Nanobody substitutions against a DUF2958 domain-containing protein

The target is a DUF2958 domain-containing protein from Anaerolineae: MDMLAQVKFFTPDSNWTWYATKFDGQDIFFGLVAGLEVELGYFSLSELQEVRGPWGLPIERDLHFEPQTLRVLIKKHKHERLRQISCSKLKMK

The starting nanobody, numbered sequentially along its chain: QVQLQESGGGLVQPGGSLRLSCAASGSIDSINVMGWYRQVPGKERELVATISSYGRTFFADSARGRFTISRGNAKNTVYLQMNNLKPEDTAVYYCWSVGIDDTFWETWGQGTQVTVSS

Predicted structure:
């Protein structure tokens, strides 16, 4: 059975996104990190709360996020990265 | 299916070091994260450290600064280097892995005993 991400966090001033499927009740999430790469892993709530983007903005929680499986989210973000690479090559010409 | 085999456990004095190894076999291309948990009898398994297929690491507070995690040349092997070991590090250490091919999967090794005692 596929794991559902229940919570989404994102950088409003860059393109990093975190999805959580498990939380230990204190600090540690397990889920998907869509940053430089798209990968499963653990990440810390307290560390996310301290992150600031290039314009000094804190990470935000997406209050409108509807639960979605990790498999679908991985496919979405990997496809999005391939499309952005193609667009960047075209714009640089 | 992925199978995990741990090795490298043993008896060590406080302040000593051990290196645990975990070798994955089977459908290893679907591995996304590998890592280590540990369990003291009568307690729940607790996370120690993880490493993704891209090299991103995560450490529980009890391990940060003393333990390192790395991948072998073949991407199906993971090592946990444990330094400055303390009696409270005594536990069974389990290799753990997750991935996605058609569906999410999670698997565990059989465990290897680490004992820190004078």
């Amino acid at each position: 059975m596929d794991m559902l991400a229940q919570v989404k966090f994102f950088t409003p001033d860059s393109n990093w996104t975190w999805y959580a499927t498990k939380f230990d009740g204190q600090d540690i999430f397990f889920g998907l990190v869509a940053g430089l790469e798209v990968e499963l892993g653990y990440f810390s709530l307290s560390e996310l709360q301290e992150v600031r983007g290039p314009w000094g903005l804190p990470i935000e929680r997406d209050l409108h996020f509807e639960p979605q499986t990790l498999r679908v989210l991985i496919k979405k973000h990997k496809h999005e990265r391939l499309r952005q690479i193609s667009c960047s090559k075209l714009k640089m010409k | 299916q992925v199978q995990l085999q741990e090795s490298g456990g043993g008896l060590v004095q406080p302040g000593g070091s051990l290196r645990l190894s975990c070798a994955a076999s089977g459908s290893i291309d679907s591995i996304n994260v590998m890592g280590w948990y540990r369990q003291v009898p009568g307690k729940e398994r607790e996370l120690v450290a993880t490493i993704s297929s891209y090299g991103r690491t995560f450490f529980a507070d009890s391990a940060r600064g003393r333990f390192t995690i790395s991948r072998g040349n073949a991407k199906n092997t993971v090592y946990l280097q444990m330094n400055n070991l303390k009696p409270e590090d005594t536990a069974v250490y389990y290799c753990w892995s997750v991935g996605i091919d058609d569906t999410f999967w999670e698997t565990w090794g059989q465990g290897t005993q680490v004992t820190v005692s004078s």

All structures and binding effects here are computed estimates that only experiments could confirm.

Does the V33H, W96Y, V98W variant show enhanced affinity over the starting design?

Result: No, predicted affinity is greatly diminished. In the starting binder, Val33 of CDR1 rests against target Leu40, while in CDR3 Trp96 meets target Phe30 and Tyr42, and Val98 meets Phe30. The variant cannot be placed reliably. Enlarging both valines may crowd this hydrophobic patch, though the three effects cannot be separated.

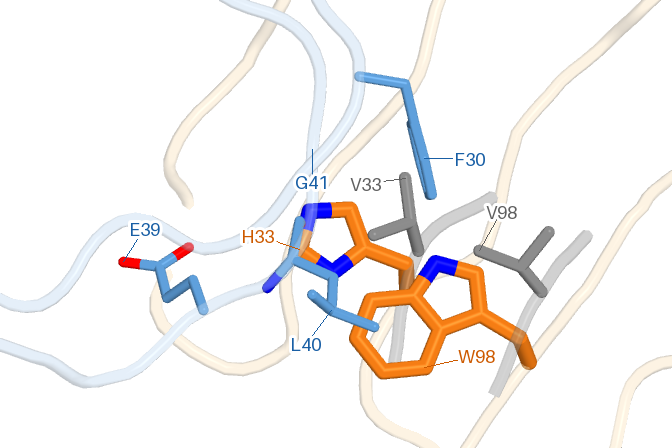
V98W and V33H near target Phe30 and Leu40, with old side chains gray, new ones orange and target residues blue. Throughout, dashed lines are the polar contacts of just the one model drawn; some don't hold up in repeat predictions, and the text doesn't count them.

If you tried Y54K and I100Y in the binder, what outcome for binding would you anticipate?

Result: A predicted decline. Tyr54 in CDR2 lies against target Glu37 and Glu39, and Ile100 in CDR3 against target Leu40 and Leu70. Lysine might seem suited to the glutamates, but no dependable pose emerges. Tyrosine may be too bulky between the leucines.

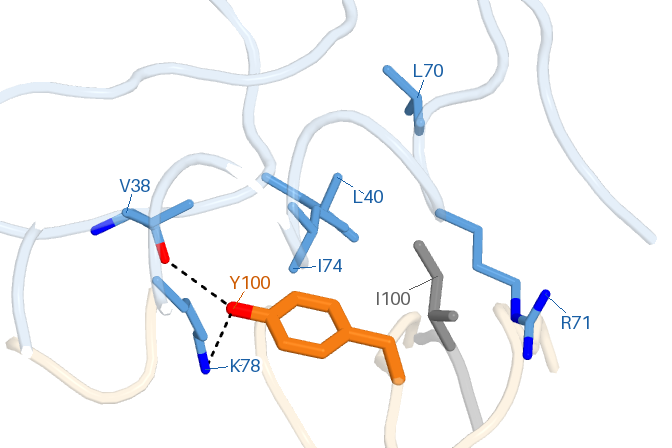
I100Y with target Leu40, Leu70, Arg71 and Ile74.

How do F58H and W105E alter the way the binder recognises the target?

Result: Predicted recognition worsens. Phe58 in CDR2 sits against target Ile28, Tyr42 and Phe43, whereas Trp105 in CDR3 has no lasting contact. The new binding mode is uncertain. Polar histidine plausibly suits that hydrophobic cluster less well, although losing Trp105 could also disturb its loop.

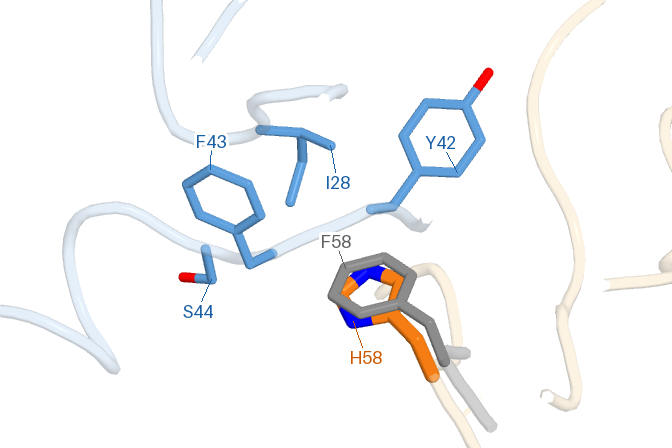
F58H with target Ile28, Tyr42 and Phe43.

Does the Y54Q, G99T variant show enhanced affinity over the running best?

Result: No, predicted affinity is diminished. Glutamine replaces the ring lying against target Glu37 and Glu39, and threonine replaces a CDR3 glycine that only grazes target Leu40. The modelled complex is too uncertain to show new contacts. One possibility is that CDR3 needs glycine's backbone freedom.

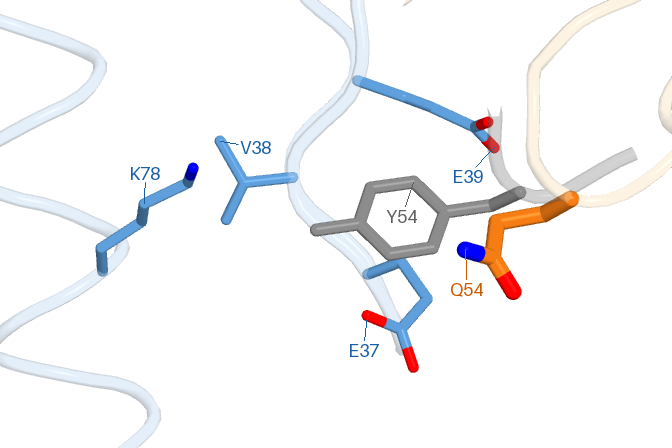
Y54Q with target Glu37, Val38 and Glu39.

If you tried I31N, what outcome for binding would you anticipate?

Result: A predicted improvement. Ile31 in CDR1 has no stable partner, but Asn31 hydrogen-bonds to the backbone of target Val38. A small amide suits the exposed edge of a strand, and the bond appears to outweigh the lost contact between binder Asn32 and target Leu40. I31N is carried forward in the running best.

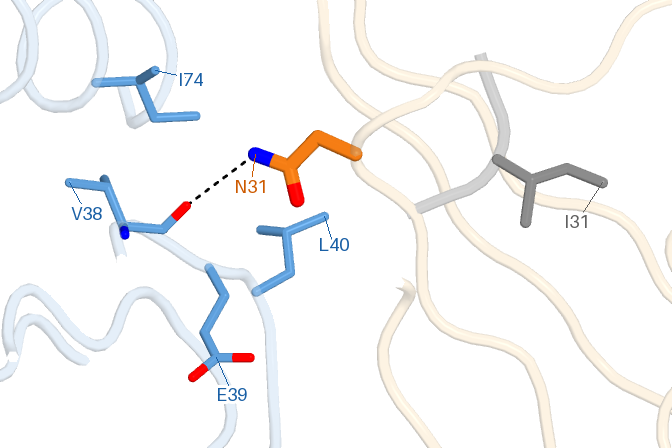
I31N near target Val38, Glu39 and Leu40, with the old binder laid onto the new pose.

How do I100F and F104L alter the way the binder recognises the target?

Result: Predicted recognition worsens sharply. Ile100 now nestles among target Leu40, Leu70, Arg71 and Ile74, and Phe104, also in CDR3, touches target Met3. No trustworthy pose is found for the variant. As with tyrosine, a ring at 100 may overfill the site, but removing the ring at 104 could matter too.

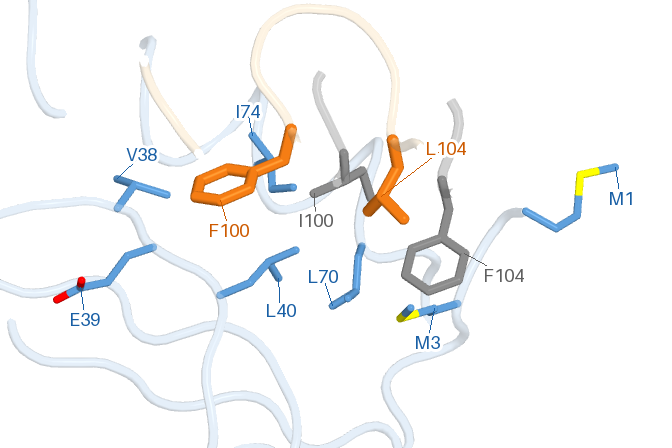
I100F and F104L with target Met3, Leu40, Leu70 and Ile74.

Does the V98A, D101E variant show enhanced affinity over the running best?

Result: Yes, predicted affinity is enhanced. Ala98 gives up valine's contact with target Phe30 and only brushes Leu40, while CDR3 position 101 has no consistent contact as either acid. Elsewhere, binder Phe104 reaches target Phe30, binder Phe58 reaches target Ser44, and binder Arg64 forms a salt bridge with target Glu47. The smaller alanine may let the surfaces settle together, though this step does not isolate it. Both substitutions are kept.

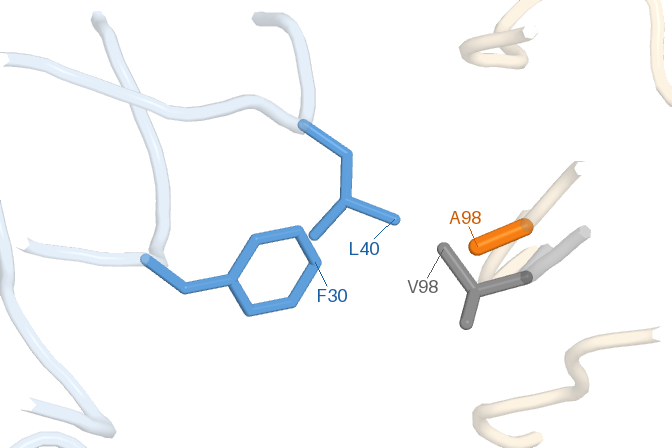
V98A with target Phe30 and Leu40.

If you tried V33P, what outcome for binding would you anticipate?

Result: A large predicted decline. Proline touches target Leu40 just as valine does, and binder Phe104 even gains a backbone hydrogen bond with target Met1. The contacts do not explain the drop. Proline's rigid ring and missing backbone NH may strain CDR1.

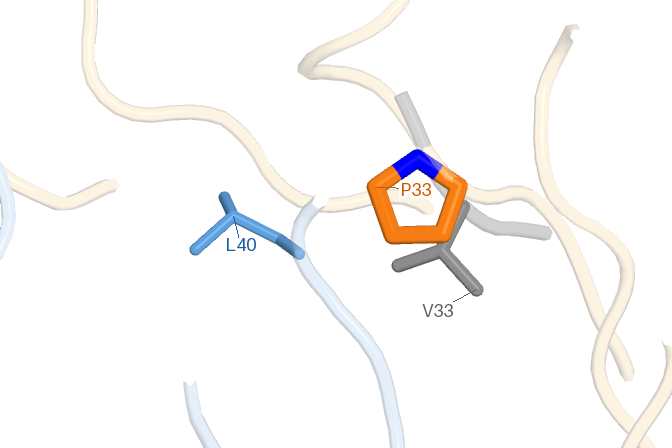
V33P beside target Leu40.

How do S52T, S53G and I100V alter the way the binder recognises the target?

Result: Predicted recognition improves. In CDR2, Thr52 keeps serine's hydrogen bond to target Glu39 and also leans against that residue, while position 53 stays without a regular partner. Val100 touches target Leu40, Leu70, Arg71 and Ile74, where isoleucine in the running best meets only Leu70 and Ile74. Binder Val33 also reaches target Phe30.

Against these gains, binder Arg56 rests less closely on target Glu39, and the recent contacts with target Ser44 and Glu47 disappear. Compact branched side chains seem to fit well, but the credit belongs to the group, and all three are carried forward.

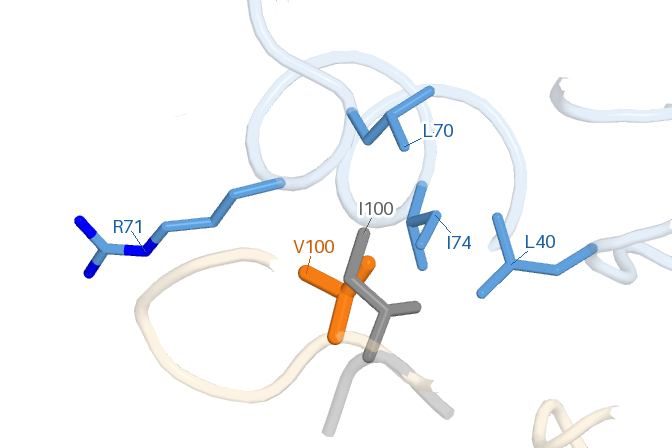
I100V among target Leu40, Leu70, Arg71 and Ile74.

Does the W96R, T103V variant show enhanced affinity over the running best?

Result: No, predicted affinity is greatly diminished. Arg96 loses tryptophan's contacts with target Phe30 and Tyr42 and brings a positive charge close to target Lys22. In CDR3, Val103 touches target Met1 where threonine touches Asp2. Trading aromatic packing for repulsion is the likelier cause.

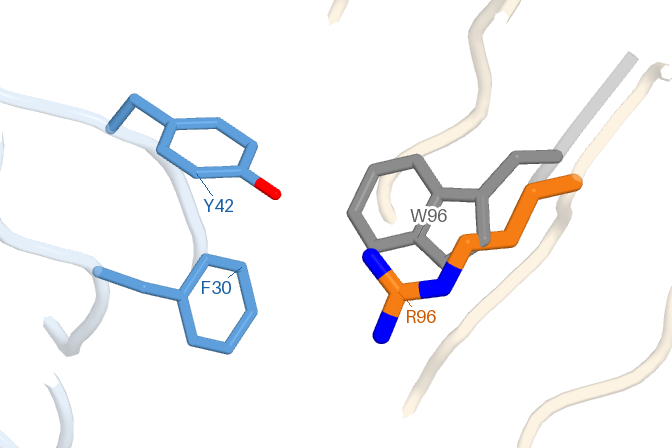
W96R with target Phe30 and Tyr42.

If you tried F58W, what outcome for binding would you anticipate?

Result: A large predicted decline. With tryptophan in place of the phenyl ring against target Ile28, Tyr42 and Phe43, the binder finds no convincing position. This lone substitution, together with the earlier histidine variant, suggests that the site needs a nonpolar ring of about phenylalanine's size.

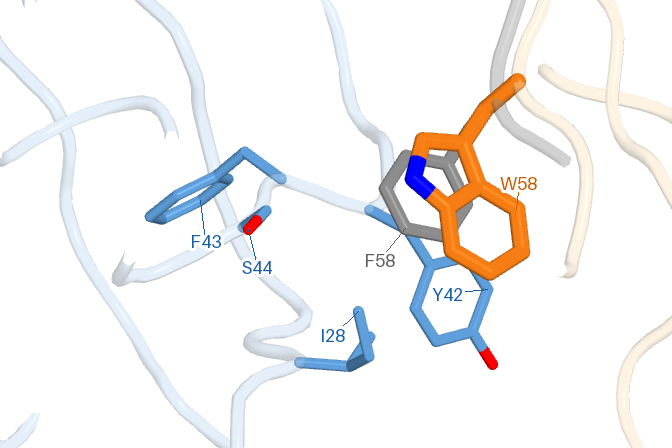
F58W with target Ile28, Tyr42 and Phe43.

How do N31Y, T52H and A98Y alter the way the binder recognises the target?

Result: Predicted recognition worsens sharply. In the running best, Asn31 lightly touches target Val38, Glu39, Leu40, Ile74 and Lys78, Thr52 hydrogen-bonds to target Glu39, and Ala98 skims Leu40. Putting rings at all three leaves the pose unresolved, probably through crowding, though no one position can be blamed.

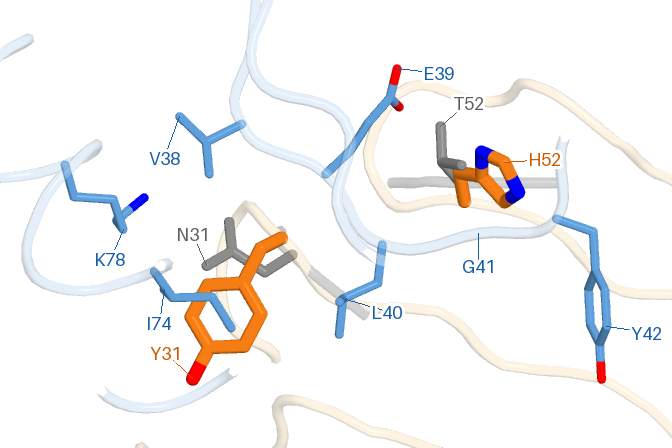
N31Y and T52H near target Val38, Glu39, Leu40 and Ile74.

Does the G53E, R56E variant show enhanced affinity over the running best?

Result: No, predicted affinity is greatly diminished. Arg56 in CDR2 makes a salt bridge with target Glu39 and a hydrogen bond to the backbone of target Tyr42. Glu56 keeps neither, both new glutamates sit at the fringe of Glu39, and binder Val33 loses target Phe30. Two acids approaching another acid probably repel it.

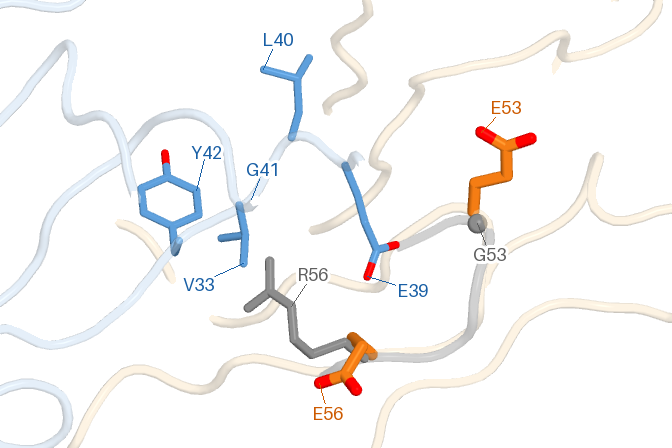
R56E and G53E near target Glu39 and Tyr42.

If you tried Y54G and F104Y, what outcome for binding would you anticipate?

Result: A predicted improvement. Gly54 gives up the ring's contacts with target Glu37 and Glu39 but hydrogen-bonds to Glu39 through its backbone. Tyr104 keeps target Met3 and Phe30 and adds Leu40. In CDR1, Ser30 gains a hydrogen bond to target Lys78, and Asn31 settles against target Ile74.

Glycine may permit a close backbone approach that lysine and glutamine do not, although each was tried with another substitution. Y54G and F104Y both join the running best.

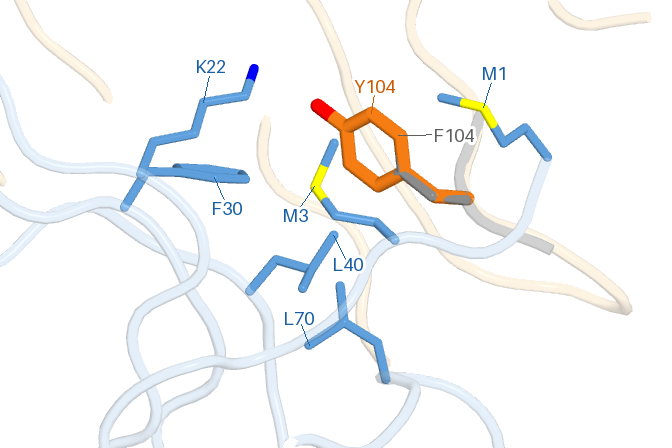
F104Y with target Met3, Phe30 and Leu40.

How do Y104I and E106M alter the way the binder recognises the target?

Result: Predicted recognition worsens sharply. Ile104 touches target Met3 and Leu70 but loses Phe30 and Leu40. CDR3 position 106 trades a faint contact with target Lys22 for one with Met3. Binder Arg56 gains target Trp16 but loses its bond to Tyr42, while binder Asn31 and Val33 lose target Ile74 and Phe30, respectively. Isoleucine seems unable to cover the patch as a ring does, and losing the acid near Lys22 may contribute.

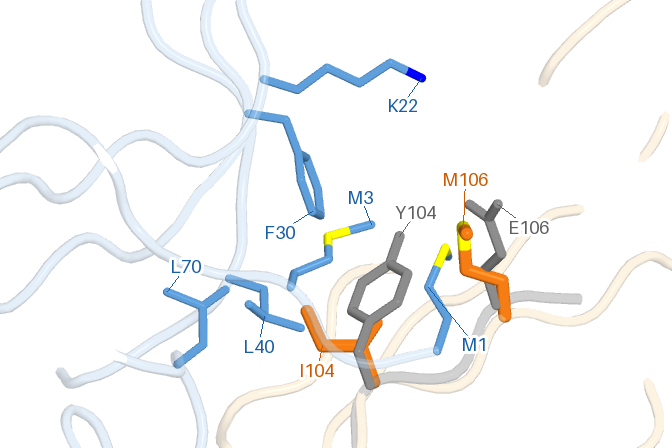
Y104I and E106M with target Met3, Lys22, Phe30 and Leu70.

Does the V100I, Y104F variant show enhanced affinity over the running best?

Result: No, predicted affinity is diminished. Both restored side chains touch the same target residues as those they replace. The losses appear in CDR1, where Ser30 no longer bonds to target Lys78, and Asn31 loses both a backbone hydrogen bond with target Leu40 and its contact with Ile74. Small changes in CDR3 may therefore shift how the neighbouring loop sits.

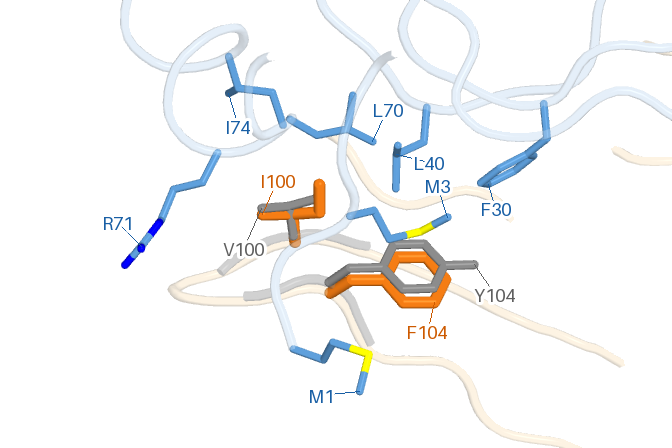
Y104F and V100I with target Met3, Phe30, Leu40 and Ile74.

If you tried D102E and W105F, what outcome for binding would you anticipate?

Result: Essentially no predicted change. Asp102 in CDR3 hydrogen-bonds to target Arg71 through its backbone, and Glu102 forms a salt bridge instead. Position 105 still has no persistent contact, and binder Tyr104 adds target Leu70. Swapping one polar link for another may gain little, and the running best stays as it is.

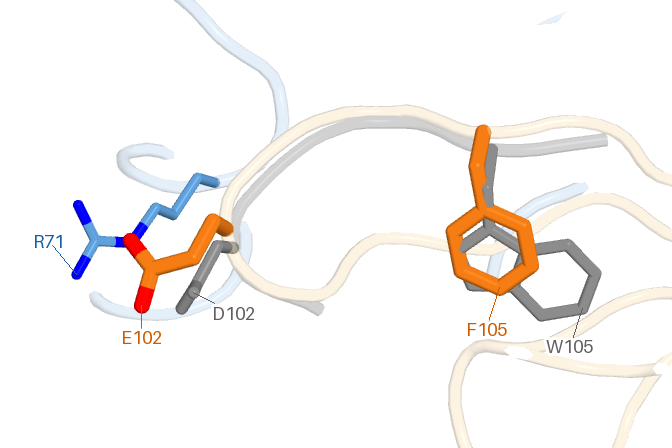
D102E and W105F, with target Arg71.

How does Y104N alter the way the binder recognises the target?

Result: Predicted recognition worsens. Asparagine holds none of tyrosine's contacts with target Met3, Phe30 and Leu40, and binder Val100 loses target Leu70. Binder Asn31 and Val100 gain hydrogen bonds to target Val38 and Arg71, respectively, and binder Trp105 reaches target Met3, but these do not compensate. A small polar side chain appears ill suited to this hydrophobic surface.

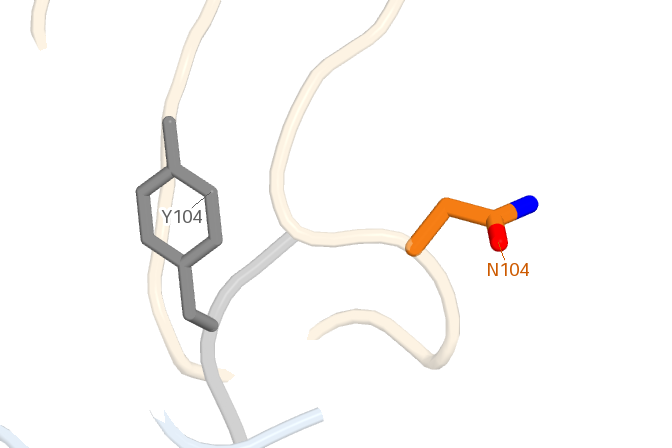
Y104N, with the old binder laid onto the new pose and no target residue near enough to draw.

The best design overall carries I31N, S52T, S53G, Y54G, V98A, I100V, D101E and F104Y. It is predicted to bind far better than the starting design, with a confidently modelled interface.

Its sequence: QVQLQESGGGLVQPGGSLRLSCAASGSIDSNNVMGWYRQVPGKERELVATITGGGRTFFADSARGRFTISRGNAKNTVYLQMNNLKPEDTAVYYCWSAGVEDTYWETWGQGTQVTVSS

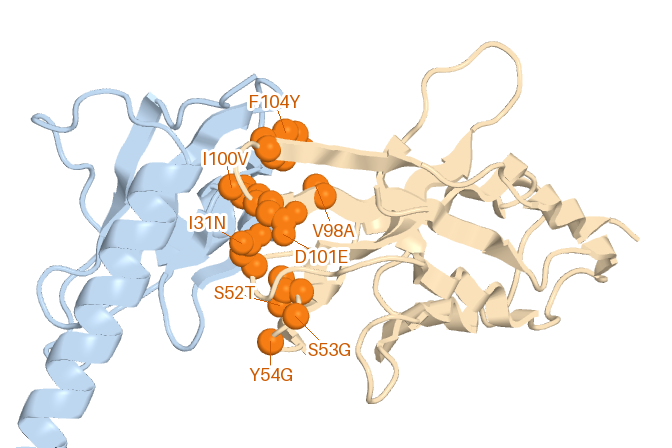
The whole final complex, with the target pale blue, the binder pale orange and side chains that differ from the start as orange spheres.

What does this target want from a binder? The predictions favor aromatic cover for its hydrophobic face: binder Phe58 on target Ile28, Tyr42 and Phe43, Trp96 on target Phe30 and Tyr42, and Tyr104 on target Met3, Phe30 and Leu40. The binder's Tyr37, Leu47 and Thr50 also hold target Tyr42, though they were never varied. Around target Leu40, compact binder residues are favored: valine at 33 and 100, and alanine at 98.

At the rim, the predictions favor hydrogen bonding, often involving backbone atoms. Binder Thr52 and Gly54 engage target Glu39, Arg56 the backbone of target Tyr42, Asn31 the backbone of target Leu40, Ser30 target Lys78, and Asp102 target Arg71.

They argue against proline at binder position 33, tryptophan at 58 and asparagine at 104, each tried alone. With less certainty, because these came in combinations, they also disfavor rings at 31, 52, 98 or 100, losing the ring at 104, acids facing target Glu39, and a positive charge at 96 near target Lys22.